Scientist: What surface does this nanobody cover on its target, an AMP-dependent synthetase and ligase from Enterobacteriaceae?

The target sequence is MESLPGRKKDIIVRGGENISSREVEDILLQHPKIHDACVVAMPDERLGERSCAYVVLKAPHHSLSLEEVVAFFSRKRVAKYKYPEHIVVIEKLPRTASGKIQKFLLRKDIMRRLTQDVCE

The starting binder is DVQLVESGGGLVQPGGSLRLSCAASGFTITDYDMGWFRQAPGKEREFIGAIDGEYGILYYAVSEKGRFTISRDNSKNTLYLQMNSLRPEDTAVYYCAAVGLGKLQKRAEKYYYWGQGTLVTVSS

The two are predicted to dock like this:
Amino acid sequence: MESLPGRKKDIIVRGGENISSREVEDILLQHPKIHDACVVAMPDERLGERSCAYVVLKAPHHSLSLEEVVAFFSRKRVAKYKYPEHIVVIEKLPRTASGKIQKFLLRKDIMRRLTQDVCE
Amino acid sequence: DVQLVESGGGLVQPGGSLRLSCAASGFTITDYDMGWFRQAPGKEREFIGAIDGEYGILYYAVSEKGRFTISRDNSKNTLYLQMNSLRPEDTAVYYCAAVGLGKLQKRAEKYYYWGQGTLVTVSS
Repeated sequence: MESLPGRKKDIIVRGGENISSREVEDILLQHPKIHDACVVAMPDERLGERSCAYVVLKAPHHSLSLEEVVAFFSRKRVAKYKYPEHIVVIEKLPRTASGKIQKFLLRKDIMRRLTQDVCE
Repeated sequence: DVQLVESGGGLVQPGGSLRLSCAASGFTITDYDMGWFRQAPGKEREFIGAIDGEYGILYYAVSEKGRFTISRDNSKNTLYLQMNSLRPEDTAVYYCAAVGLGKLQKRAEKYYYWGQGTLVTVSS
């Protein structure tokens, strides 16, 4: 599913619920293992969209499971529909020279994953 | 003079773990997309997963059950495959391969450079 025209890039619509990607990113950045995070919409046949979190870890030898993230969000008493449903660990987020995250590159990566039938 | 050399294979019992290494020379691994494949006796090469060169984004075959993890050490120009909870059906020759940036995919015939392979045998 392509991104809809006119919708703000910070909103993910999951089963009719609006999720602020910025809110989810801010929570992720509080996690002790996470150095950087970017949340983007992933097309979903049933829900319209799901949230997908691209994370850079503080140490390259660490791992981070979806279950660890879910437990963290639960302890913060975050509404369940806002939980990330996919976690992708990466070495660095794509950024412009001015330091802005290029979310469109991550959205292109999501489309590649869906078209090539590969997972995180 | 591009070369990929896999190592770390061997005999391991079911439930065990191995870490395979793929040392690259003649190119910088961050200038290529790289993948891991395996070939069991009598079967075609099977995609395990890949890493894009520019951002280190990881991809795994949907058929993998989260037992394998790809990583790399860019300062050693080396790609790794961590294999956990190994089963006899994981017995195969394991290969690393490289393709141009933006061209990674699961089809083995699309990859330009290949290592010689390292044998992993999972048996009690």

Colleague: It covers a strand and the loop after it, a helix rich in charged residues, and the C-terminal tail. Every structure and binding outcome here comes from prediction, not measurement. Numbering runs sequentially along each chain, with no antibody scheme.

Scientist: In the binder's CDR2 loop, Gly56 only grazes target Val89, Ile90 and Glu91. What happens on changing glycine 56 to phenylalanine?

Colleague: Predicted affinity is far lower than for the start, and the mutant has no reliable placement on the target. There may be no room for a ring, or the loop may need a backbone shape that glycine adopts easily.

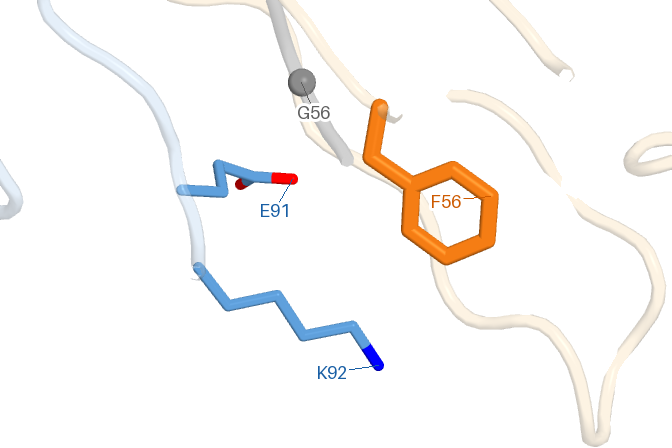
Binder glycine 56 to phenylalanine, with the old residue gray, the new one orange, and target Glu91 and Lys92 blue. These views use one predicted model apiece and draw its polar contacts as dashes; the text follows the consensus of the predictions, so the two can differ.

Scientist: At that same lightly touching position, what about glycine 56 to tyrosine?

Colleague: That is computed to be strongly unfavorable, again without a dependable bound structure. Adding a hydroxyl to the ring presumably relieves neither crowding nor backbone strain.

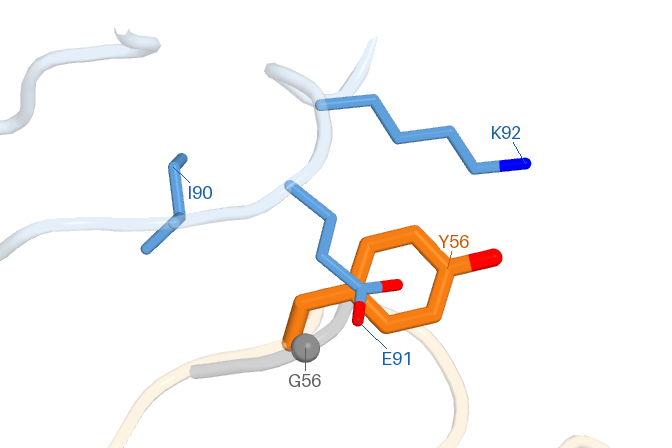
Binder glycine 56 to tyrosine, overlaid on the earlier pose beside target Ile90, Glu91 and Lys92.

Scientist: Binder Tyr55 rests against target Lys92 and Pro94 and shares a backbone hydrogen bond with Glu91. Binder Lys106, in CDR3, brushes target Gln116 and Asp117. How does tyrosine 55 to arginine fare with lysine 106 to alanine?

Colleague: Predicted affinity is much lower than for the start, and the binding arrangement becomes uncertain. Arginine might pack poorly on the target's proline and be repelled by its lysine, but either change could be responsible.

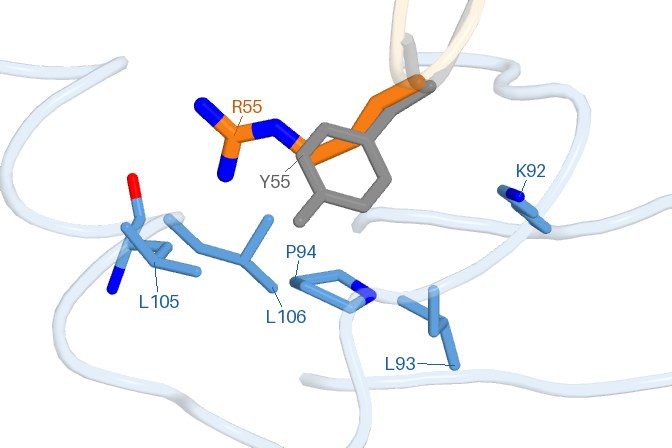
Binder tyrosine 55 to arginine, overlaid on the earlier pose near target Lys92, Pro94 and Leu105.

Scientist: And aspartate 52 to lysine with glycine 56 to threonine? Binder Asp52, in CDR2, has no consistent target contact, while Gly56 skims the target around Ile90.

Colleague: The pair is computed to be very unfavorable, and no trustworthy complex emerges. Losing glycine again is a plausible cause, though the lysine's effect cannot be separated from it.

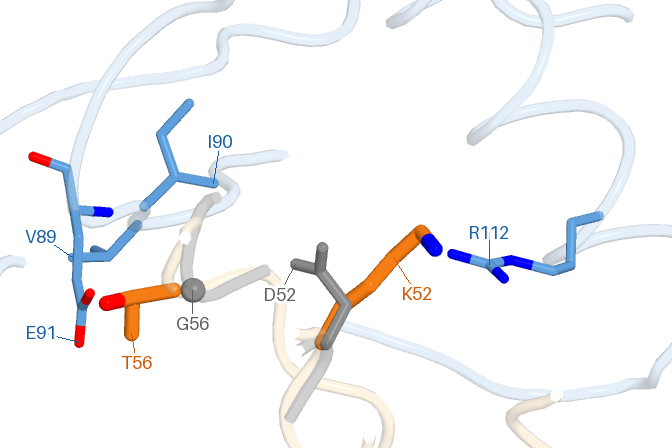
Binder aspartate 52 to lysine and glycine 56 to threonine, overlaid on the earlier pose with target Val89, Ile90, Glu91 and Arg112.

Scientist: Binder Leu58 hydrogen-bonds through its backbone to target Arg113, and Gly102 in CDR3 lightly touches target Arg112. What comes of leucine 58 to aspartate plus glycine 102 to asparagine?

Colleague: Far lower predicted affinity, so the start remains the best design so far. The mutant cannot be placed with confidence. Burying a charge at position 58 could be costly, but this pair does not isolate that.

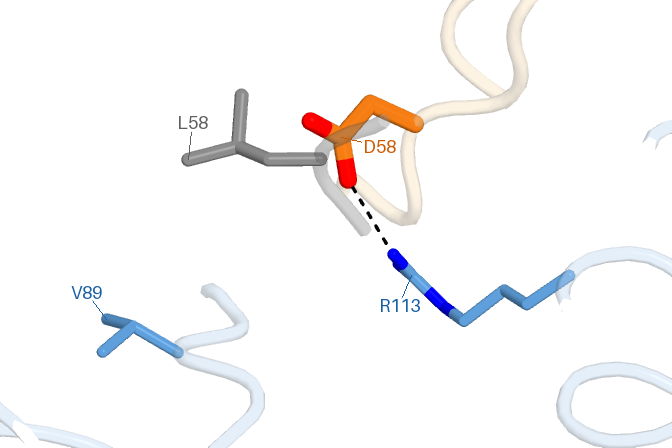
Binder leucine 58 to aspartate, with target Val89 and Arg113.

Scientist: Binder Ile57 nestles against target Ile90 and the helix residue Asp109. What does isoleucine 57 to glutamine do?

Colleague: It is computed to be highly unfavorable, leaving no convincing binding mode. A polar amide probably substitutes poorly for branched hydrocarbon against the target's isoleucine.

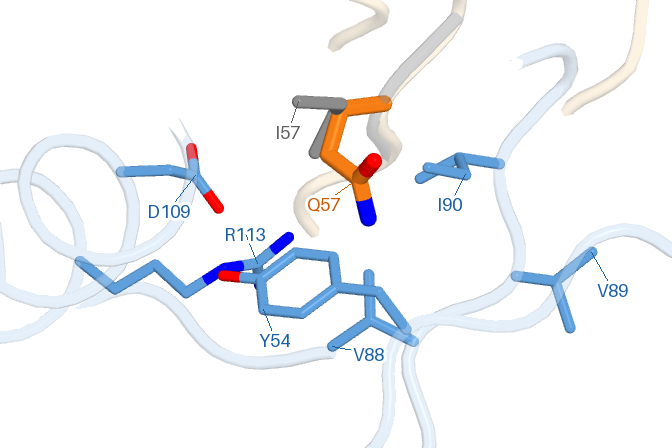
Binder isoleucine 57 to glutamine, overlaid on the earlier pose near target Ile90, Asp109 and Arg113.

Scientist: What about aspartate 52 to serine with glycine 102 to asparagine? The binder's aspartate has no steady partner on the target, and its glycine just reaches target Arg112.

Colleague: Predicted affinity is far higher, and both changes carry forward in the best design so far. Binder Ser52 still lacks steady contact and Asn102 only grazes target Arg112, while binder Tyr55 gains packing against target Leu105. That explains little of so large a gain. The loops may settle better, but neither change can take the credit alone.

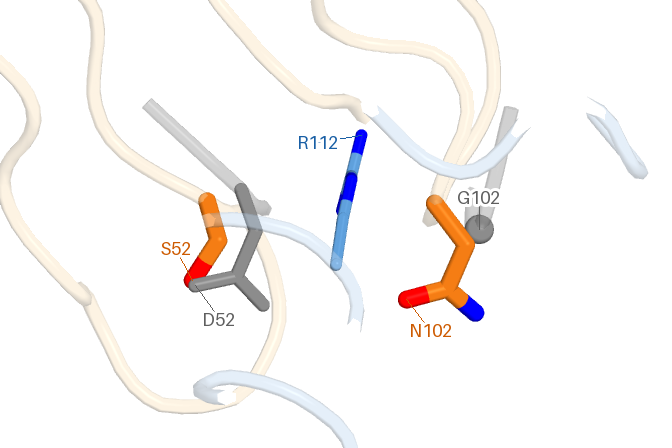
Binder aspartate 52 to serine and glycine 102 to asparagine, with target Arg112.

Scientist: In CDR3, Leu104 leans on target Arg112. How does leucine 104 to tryptophan compare?

Colleague: It is computed to be favorable and is kept. Binder Trp104 lies against target Arg112, Gln116 and Val118, and its backbone hydrogen-bonds to that arginine. Binder Tyr60 gains contacts with target Cys119 and Glu120, and binder Lys106 bonds through its backbone to target Gln116, although binder Tyr55 loses target Leu105. The broad indole ring likely helps by spanning helix and tail.

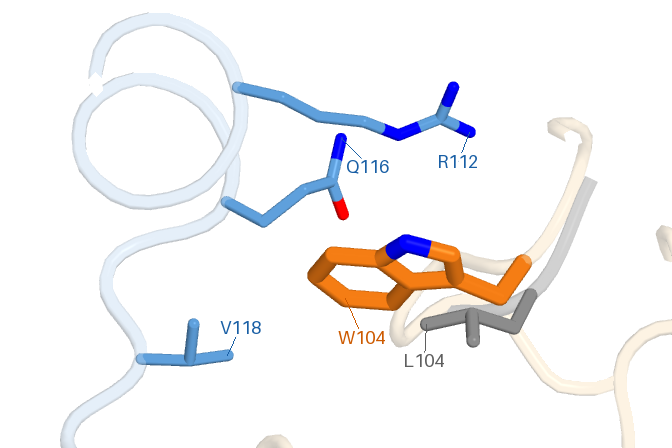
Binder leucine 104 to tryptophan, with target Arg112, Gln116 and Val118.

Scientist: Next door, binder Gln105 has only glancing contact with target Gln116. What about glutamine 105 to serine?

Colleague: Predicted affinity is essentially unchanged, so glutamine stays. Serine brushes target Arg112 and Gln116, suggesting that neither side chain contributes much here.

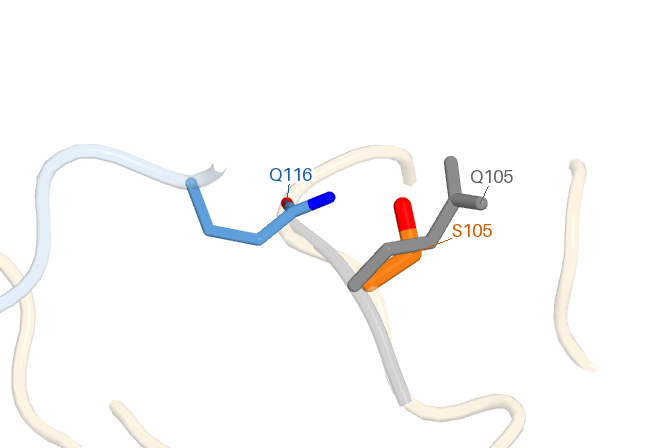
Binder glutamine 105 to serine, with target Gln116.

Scientist: Binder Gly56 now shares a backbone hydrogen bond with target Glu91. What follows from glycine 56 to glutamine?

Colleague: Against the best design so far, predicted affinity is much lower. Glutamine touches and hydrogen-bonds to target Glu91, but binder Tyr55 loses its backbone bond to target Lys92, and binder Leu58 loses its backbone bond and packing with target Val89. With the earlier mutants, this suggests that a side chain here disrupts the pairing of the two backbones.

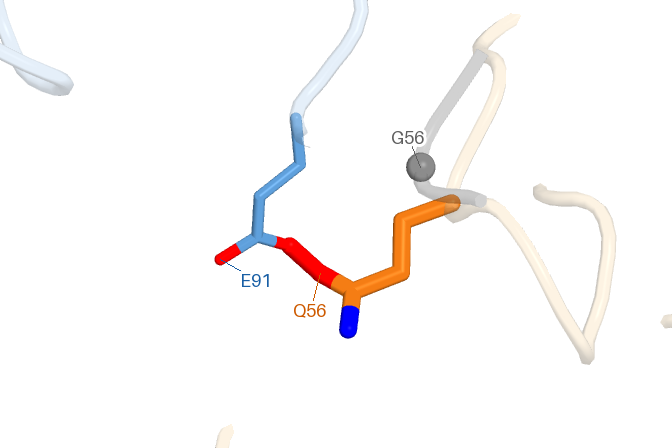
Binder glycine 56 to glutamine, with target Glu91.

Scientist: Binder Leu58 has those contacts with target Val89, plus its backbone bond to target Arg113. And leucine 58 to tyrosine?

Colleague: The change is computed to be roughly neutral, and leucine is retained. Tyrosine preserves those contacts and adds a hydrogen bond to target Glu91, while the binder's framework residues Ser71 and Tyr80 lose contacts with target His61. Gains and losses may cancel, and either large side chain seems able to cover the valine.

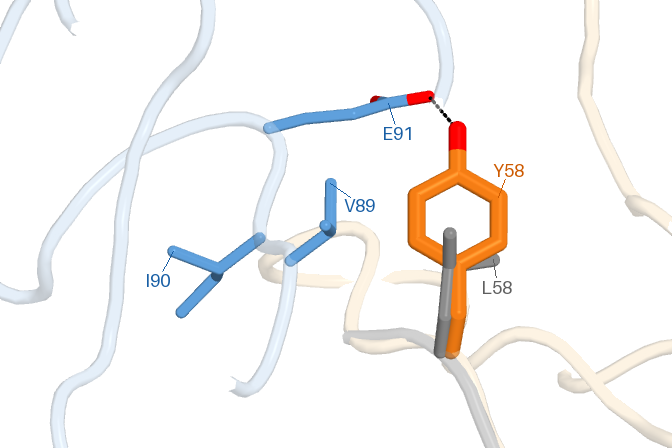
Binder leucine 58 to tyrosine, with target Val89, Ile90 and Glu91.

Scientist: Returning to binder Ile57, which sits against target Ile90 and Asp109, what does isoleucine 57 to glycine do?

Colleague: Predicted affinity is lower. Glycine scarcely reaches target Ile90 and Arg113, and binder Gly56 and Leu58 lose their backbone bonds to target Glu91 and Val89. New packing by binder Tyr55 on target Leu93 and binder Val62 on target Asp117 does not compensate. Isoleucine's nonpolar bulk probably anchors the loop in a way neither glycine nor glutamine can.

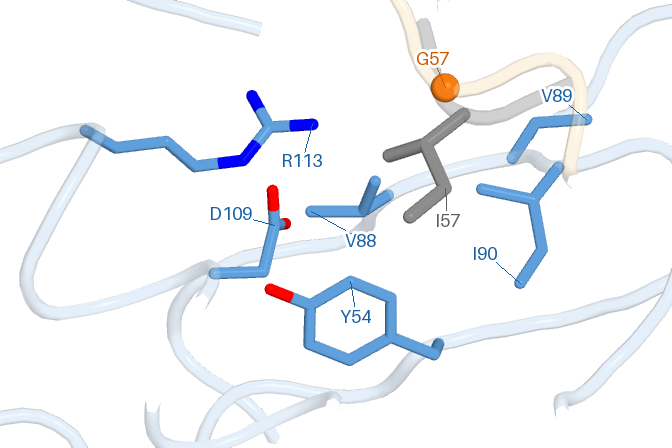
Binder isoleucine 57 to glycine, with target Val89, Ile90, Asp109 and Arg113.

Scientist: Binder Tyr55 now lies against target Ile90, Lys92 and Pro94, pairing its backbone with Glu91 and Lys92. How about tyrosine 55 to valine?

Colleague: That is computed to be strongly unfavorable. Valine keeps the same partners, and the only loss is binder Tyr80's packing on target His61, so the contacts do not explain the size of the drop. Perhaps the aromatic ring covers this patch more fully.

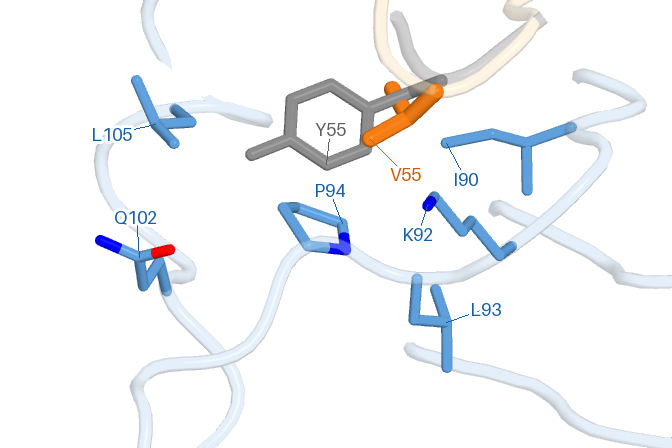
Binder tyrosine 55 to valine, with target Ile90, Lys92, Pro94 and Leu105.

Scientist: In CDR2, Ile51 grazes target Glu91, while binder Asn102 now bonds through its backbone to target Arg112. What about isoleucine 51 to asparagine with asparagine 102 to glutamate?

Colleague: This mutant has lower predicted affinity and is not kept. Binder Asn51 makes no steady contact. Binder Glu102 keeps the backbone bond, packs against target Arg112 and forms salt bridges with it and Lys108, and binder Glu54 gains another with target Lys92. However, binder Tyr60 loses its contacts with the target's tail, and binder Arg72 its packing on target Glu91. Exposed salt bridges may be worth little, or the isoleucine may support CDR2 from within; the pair cannot distinguish these.

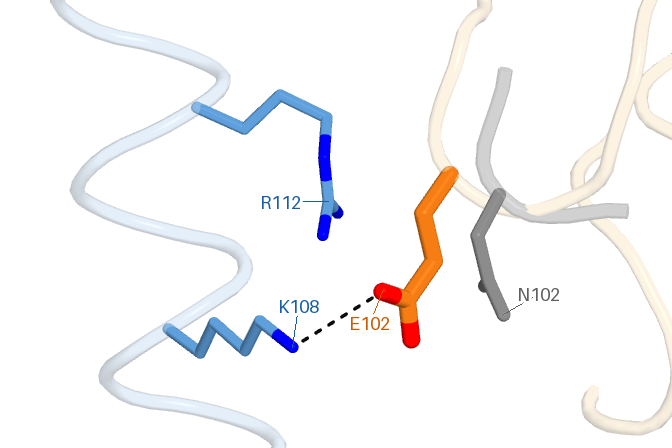
Binder asparagine 102 to glutamate, with target Lys108 and Arg112.

Scientist: Binder Tyr59, in CDR2, hydrogen-bonds to target Asp109 and presses against it, Arg113 and Val118. What happens with tyrosine 59 to threonine?

Colleague: Predicted affinity is higher, and the change is kept. Threonine hydrogen-bonds to target Arg113 and packs against it and Val118. Binder Tyr55, Val62 and Trp104 gain packing on target Leu105, Glu120 and Arg113 respectively, while binder Tyr60 loses its tail contacts. The smaller side chain may let its neighbors settle closer to the helix.

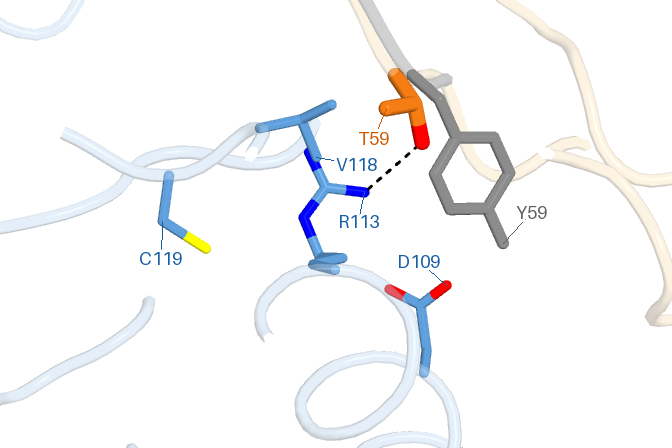
Binder tyrosine 59 to threonine, with target Asp109, Arg113, Val118 and Cys119.

Scientist: Which design is best overall?

Colleague: The one combining aspartate 52 to serine, tyrosine 59 to threonine, glycine 102 to asparagine and leucine 104 to tryptophan. Its predicted affinity is far higher than the start's, and its interface is modelled with confidence.

Its sequence is DVQLVESGGGLVQPGGSLRLSCAASGFTITDYDMGWFRQAPGKEREFIGAISGEYGILTYAVSEKGRFTISRDNSKNTLYLQMNSLRPEDTAVYYCAAVGLNKWQKRAEKYYYWGQGTLVTVSS

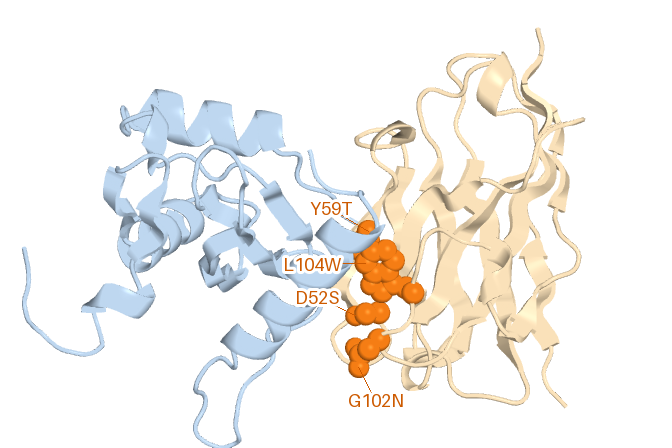
The whole final complex, with the target pale blue, the binder pale orange, and side chains that differ from the start as orange spheres.

Scientist: So what does this target want from a binder?

Colleague: The predictions favor a CDR2 that pairs its backbone with target Val89, Glu91 and Lys92. On the binder, that means an aromatic tyrosine at 55, glycine at 56, nonpolar isoleucine at 57, and leucine or tyrosine at 58. Against the target's helix, they favor a small polar threonine at binder position 59 and a broad tryptophan at 104, which covers target Arg112, Arg113 and Gln116. Binder Ser52 and Asn102 are favored as a pair, while position 105 accepts glutamine or serine.

They disfavor adding a side chain at binder position 56, shrinking 55 or 57, and making 57 polar. Charges at 55 and 58 are suspect too, though they appear only alongside other changes. Above all, extra hydrogen bonds or salt bridges are not expected to help when they come at the cost of backbone pairing.